Client: The target is a HEAT repeat domain-containing protein from Carnobacterium maltaromaticum.

Target sequence: MYNELDNYLSSEFSVDYWSDEGINIAVTTVENFSEDDWKLLVINASEKSPDWQVKLANVLGDFTTENSVSILISLLGSSNDEVIEAAIDSIRGMTHLDVFKNTEVRKLISVKMDQLKDKNSLLTNLIINDLKEKLVDREK

Starting nanobody, numbered sequentially: QVQLVESGGGLVQAGGSLRLSCAASGFTSPIFDTYWYRQAPGKEREWVAAIRSLFNSTEYADSVKGRFTISRDNAKNTVYLQMNSLKPEDTAVYYCYVKTWSGYWGQGTQVTVSA

Consultant: Every structure and binding outcome here is computed, not measured.

Client: The first candidate is P30R+F55Y+W101V. The binder's Pro30 touches target Glu104, Phe55 touches target Glu66, Val69 and Val99, and Trp101 touches target Ile73, Glu104 and Leu108. Is predicted binding stronger or weaker?

Consultant: Much weaker. No reliable binding arrangement emerges, so the blame cannot be assigned. The starting design remains our reference.

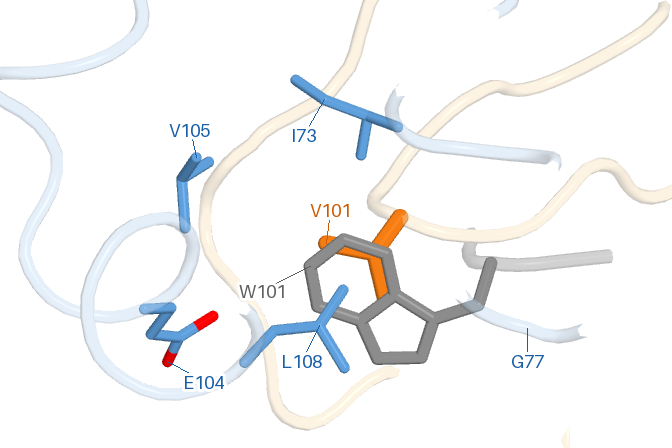
W101V near target Ile73, Glu104 and Leu108, with the old side chain gray, the new orange and the target blue. The close-ups each come from a single predicted structure, whose polar contacts are dashed; a bond that most other predictions lack is treated as absent in the text.

Client: P30I+W101L+S102G revisits two of those positions and replaces CDR3's Ser102, which has no steady contact. Is the predicted effect on affinity positive, negative or null?

Consultant: Positive, most likely, and this becomes the reference. Ile30 still touches target Glu104, Leu101 meets target Gly77 and Leu108, and Gly102 makes no lasting contact. Some contacts disappear, including binder Lys99's hydrogen bond to target Ser74. Aliphatic side chains may suit this helical surface, but no substitution is isolated.

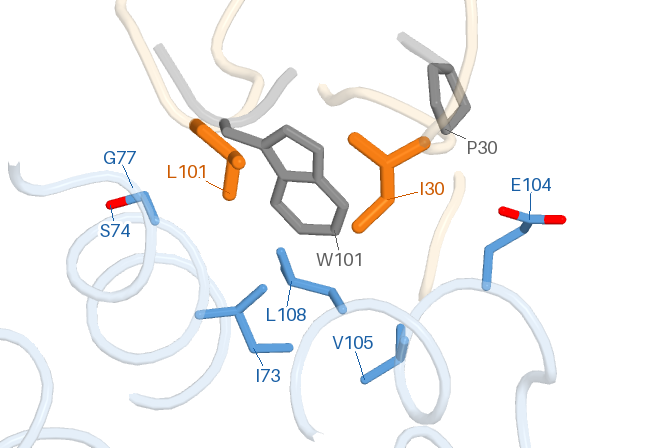
W101L and P30I near target Gly77, Glu104 and Leu108.

Client: In CDR2, Leu54 rests on target Val99 and Val105. Does L54Y raise, lower or preserve predicted binding?

Consultant: It lowers it. Tyr54 meets target Val69, Val99 and Asn102, but the binder shifts, and its Tyr37 loses a hydrogen bond to the backbone of target Lys39. The ring is probably too bulky here.

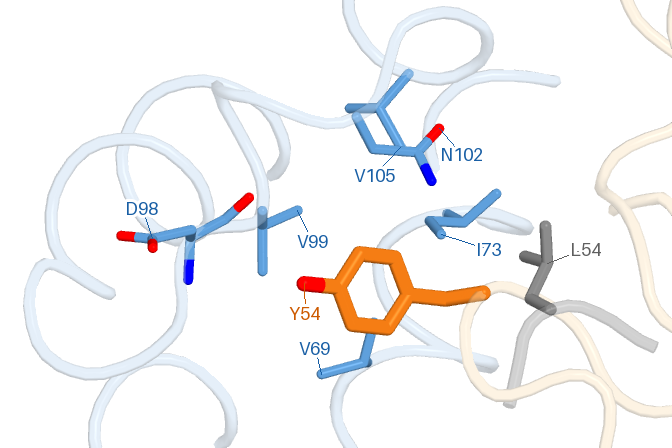
L54Y near target Val69, Val99, Asn102 and Val105.

Client: Y35R+F55N replaces CDR1's Tyr35, which lies against target Lys39 and Val42, and Phe55, beside the target valines. Does predicted binding drop?

Consultant: Yes, steeply, with no dependable pose. Arginine would bring positive charge near target Lys39, and asparagine would cover the valines poorly. Either could be responsible.

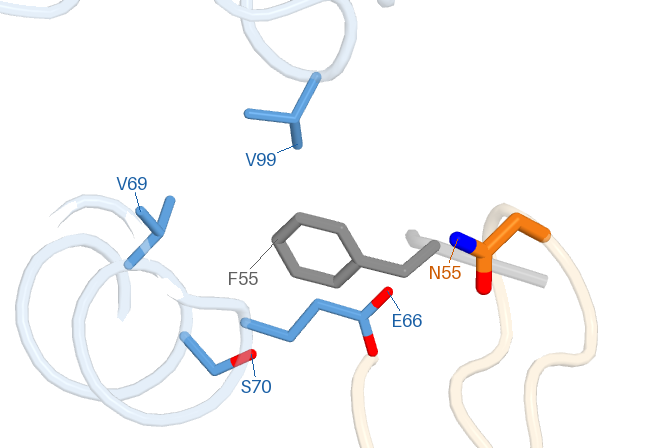
F55N laid onto the reference pose, near target Glu66, Val69 and Val99.

Client: CDR1's Asp33 hydrogen-bonds to target Ser70. Is D33K predicted to bind more strongly or more weakly?

Consultant: Far more weakly, and the binder finds no convincing placement. A long, positive side chain probably fits badly where a short acceptor sat, especially with target Lys39 nearby.

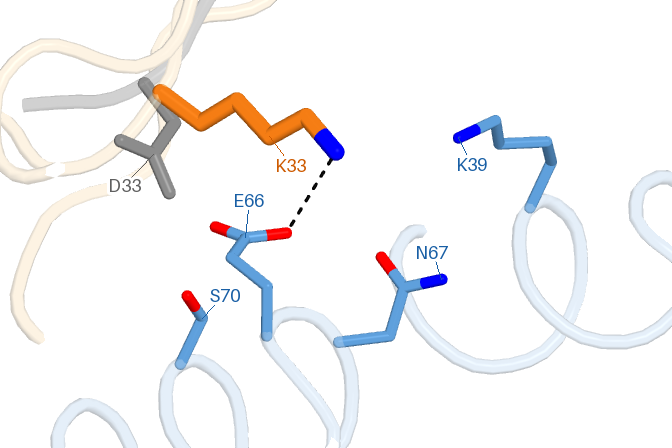
D33K near target Lys39, Asn67 and Ser70.

Client: S29D+F32I changes two CDR1 residues with no steady contact in the reference. How do you rate it for predicted affinity?

Consultant: Positive, most likely, so both substitutions carry forward. Ile32 settles against target Ser70, Ile73 and Ser74, and binder Arg52 gains a hydrogen bond to Ser70. Asp29 stays out of contact. The new packing is a plausible cause, though the pair is not separated.

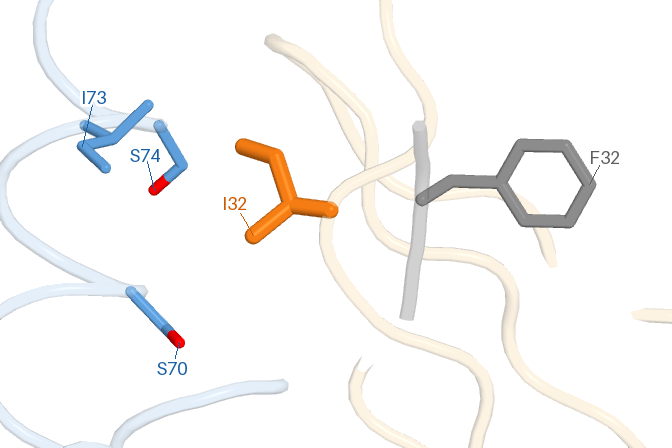
F32I near target Ser70, Ile73 and Ser74.

Client: D33E lengthens the residue that bonds to target Ser70 while keeping its charge. Does that raise, lower or preserve modelled binding?

Consultant: It lowers it. Glu33 only grazes target Val42 and Ser70, and both it and binder Arg52 lack a hydrogen bond to Ser70. Length seems to matter even when charge is unchanged.

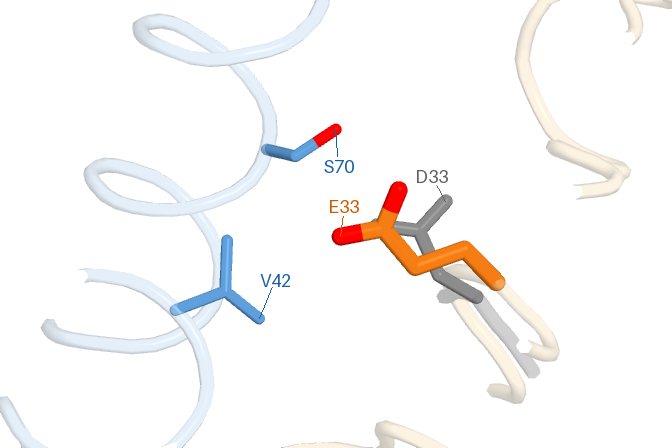
D33E near target Val42 and Ser70.

Client: A50S+S57N is in CDR2, where Ala50 brushes target Lys39 and Ser57 hydrogen-bonds to target Glu66. Does predicted binding fall?

Consultant: No, it holds about steady, and the reference stays. Ser50 remains marginal, while Asn57 keeps the bond and leans on Glu66. Both positions appear to tolerate small polar residues.

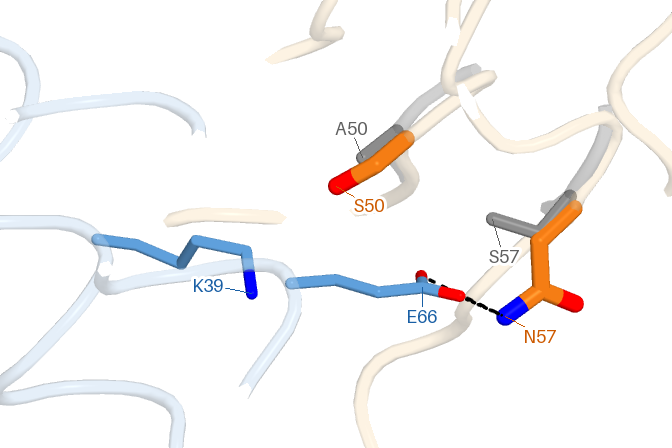
S57N and A50S near target Glu66 and Lys39.

Client: Now R52K+Y97T. CDR2's Arg52 forms a salt bridge with target Glu66 and hydrogen bonds to target Asn67 and Ser70. CDR3's Tyr97 covers target Val42 and Ile43. Stronger or weaker, by prediction?

Consultant: Much weaker. Lys52 keeps the Asn67 bond but loses the salt bridge and the Ser70 bond, and Thr97 has no stable contact. Lysine probably cannot bridge several partners as arginine's branched tip does, and the lost ring may add to the cost.

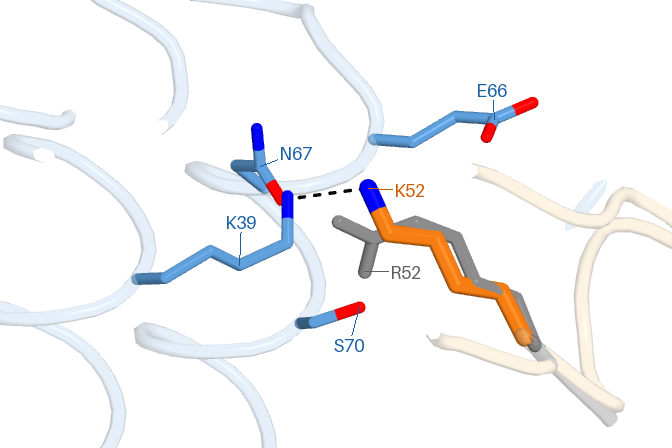
R52K near target Glu66, Asn67 and Ser70.

Client: CDR3's Lys99 now just rests against target Ser74. Is K99L positive, negative or null for computed affinity?

Consultant: Positive, most likely, and it becomes the reference. Leu99 contacts target Val42, Ser70 and Ser74, while the backbones of binder Thr100 and Gly102 gain hydrogen bonds to Ser74. Replacing an unpaired charge with a compact hydrophobic group seems to seat the loop better.

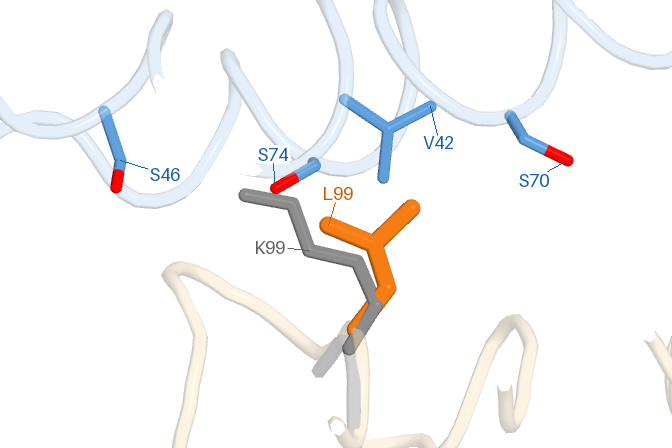
K99L near target Val42, Ser70 and Ser74.

Client: R52K+L99F changes that leucine along with the arginine bridging to target Glu66. Is binding expected to rise, fall or hold?

Consultant: It falls. Lys52 again loses the salt bridge and the Ser70 bond. Phe99 adds target Ile71 to leucine's contacts, but both backbone bonds to Ser74 vanish. The ring may push the loop away, although either substitution could explain the decline.

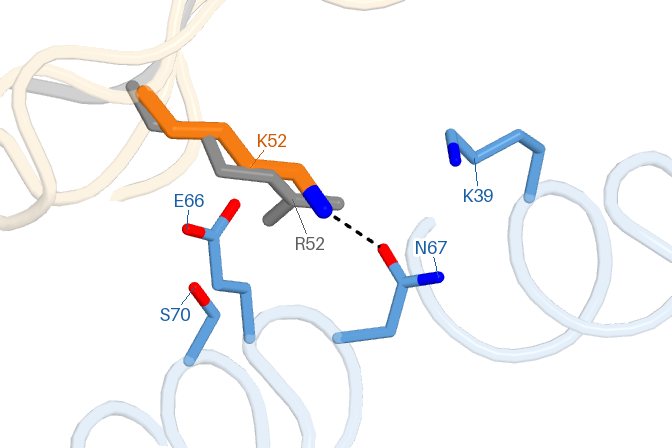
R52K near target Lys39, Glu66, Asn67 and Ser70.

Client: In the reference, Ile30 touches target Glu104 and Val105, and Leu54 touches target Val99 and Val105. Does I30H+L54Q reduce predicted binding?

Consultant: Yes, sharply, leaving no trustworthy pose. Both substitutions put polar groups beside target Val105, which plausibly spoils a shared hydrophobic patch.

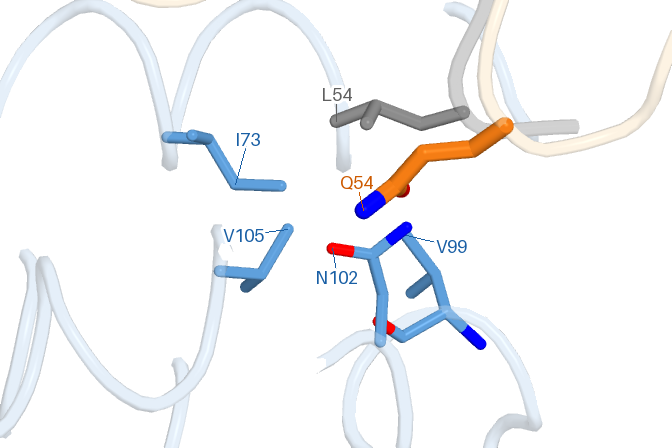
L54Q laid onto the reference pose, near target Val99 and Val105.

Client: Consider Y35F+Y97N+L101F. Tyr35 lies on target Lys39 and Val42, Tyr97 on target Val42 and Ile43, and Leu101 on target Gly77 and Leu108. Is modelled binding stronger or weaker?

Consultant: Weaker. Phe35 keeps its partners, and Phe101 adds packing and a backbone bond to target Ser74, though binder Gly102 loses its own. Asn97 hardly reaches Ile43. Uncovering that hydrophobic spot is a reasonable suspect, but is not isolated.

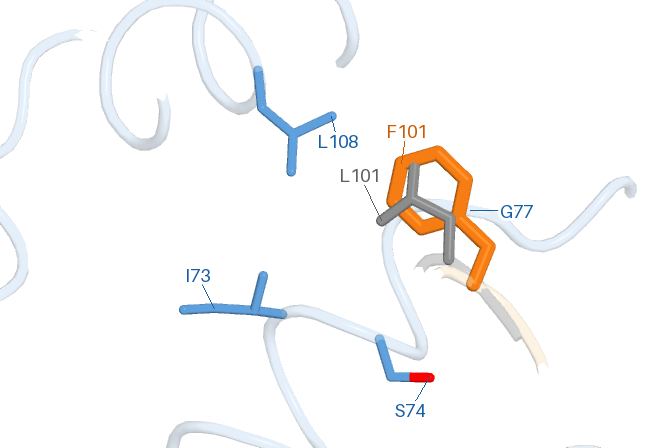
L101F near target Ser74, Gly77 and Leu108.

Client: D33Q+G102E alters Asp33, bonded to target Ser70, and Gly102, whose backbone bonds to target Ser74. What is the expected effect on affinity?

Consultant: Negative, most likely. Gln33 bonds to target Asn67 and Ser70, but Glu102 loses contact, and binder Tyr37 lets go of target Lys39. The longer residue at 33 may nudge the interface, or the loop may need glycine's flexibility.

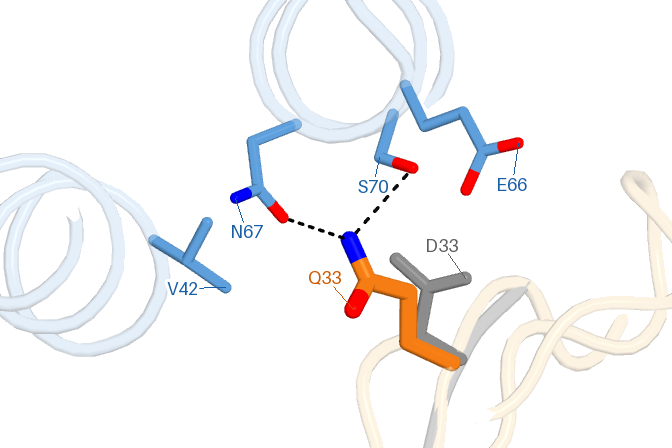
D33Q near target Asn67 and Ser70.

Client: Y35W+Y97L+L99F changes three binder residues that all touch target Val42. Does it raise, lower or preserve predicted binding?

Consultant: It lowers it greatly. Trp35 adds target Ile43, Leu97 keeps only Ile43, and Phe99 moves from the target serines toward Ile43. Binder Asp33 and Tyr37 lose their hydrogen bonds. Two larger rings probably crowd this area.

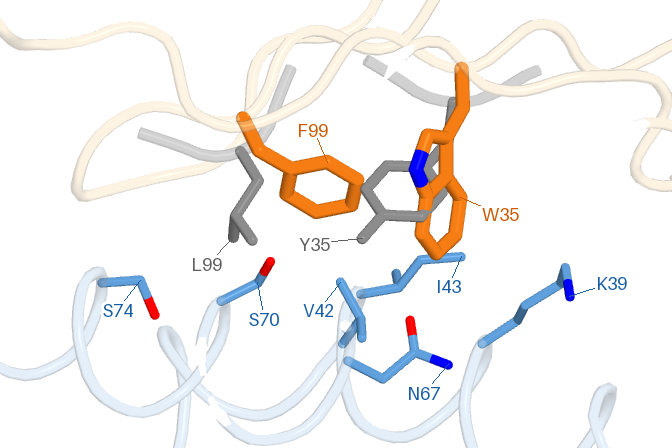
Y35W and L99F near target Lys39, Val42, Ile43 and Ser70.

Client: Which design comes out best?

Consultant: The K99L candidate, carrying S29D+P30I+F32I+K99L+W101L+S102G. It is predicted to bind far better than the start, with a confidently modelled interface.

Its sequence: QVQLVESGGGLVQAGGSLRLSCAASGFTDIIIDTYWYRQAPGKEREWVAAIRSLFNSTEYADSVKGRFTISRDNAKNTVYLQMNSLKPEDTAVYYCYVLTLGGYWGQGTQVTVSA

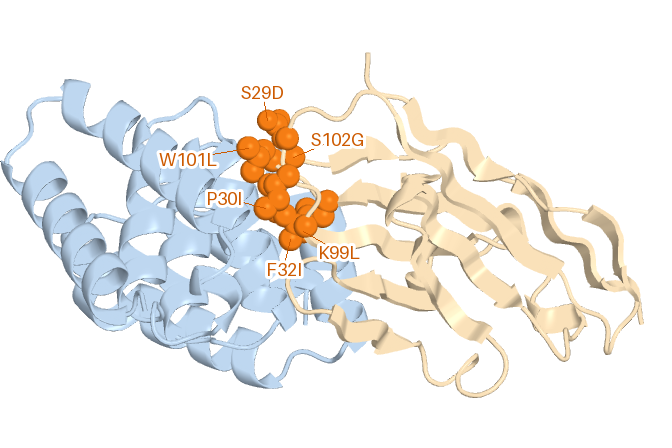
The final complex, with the target pale blue, the binder pale orange and the changed side chains as orange spheres.

Client: What does this target want from a binder?

Consultant: The predictions favor medium-sized aliphatic side chains along its helices: binder Ile30 and Leu54 by target Val105, Ile32 by Ile73, Leu99 by Val42, and Leu101 by Leu108. They also favor keeping the binder's rings, with Tyr35, Tyr37 and Tyr97 over target Lys39, Val42 and Ile43, and Phe55 over Val69 and Val99.

The polar contacts appear to need precise geometry: short Asp33 for target Ser70, Arg52 for target Glu66, Asn67 and Ser70, and a CDR3 backbone close to target Ser74. Binder positions 50 and 57 allow some latitude.

Avoid longer side chains at binder position 33, lysine at 52, rings at 54 or 99, and polar replacements on the hydrophobic patches. Several of these preferences rest on combined substitutions, so the clearest evidence concerns Asp33, Leu54 and Leu99.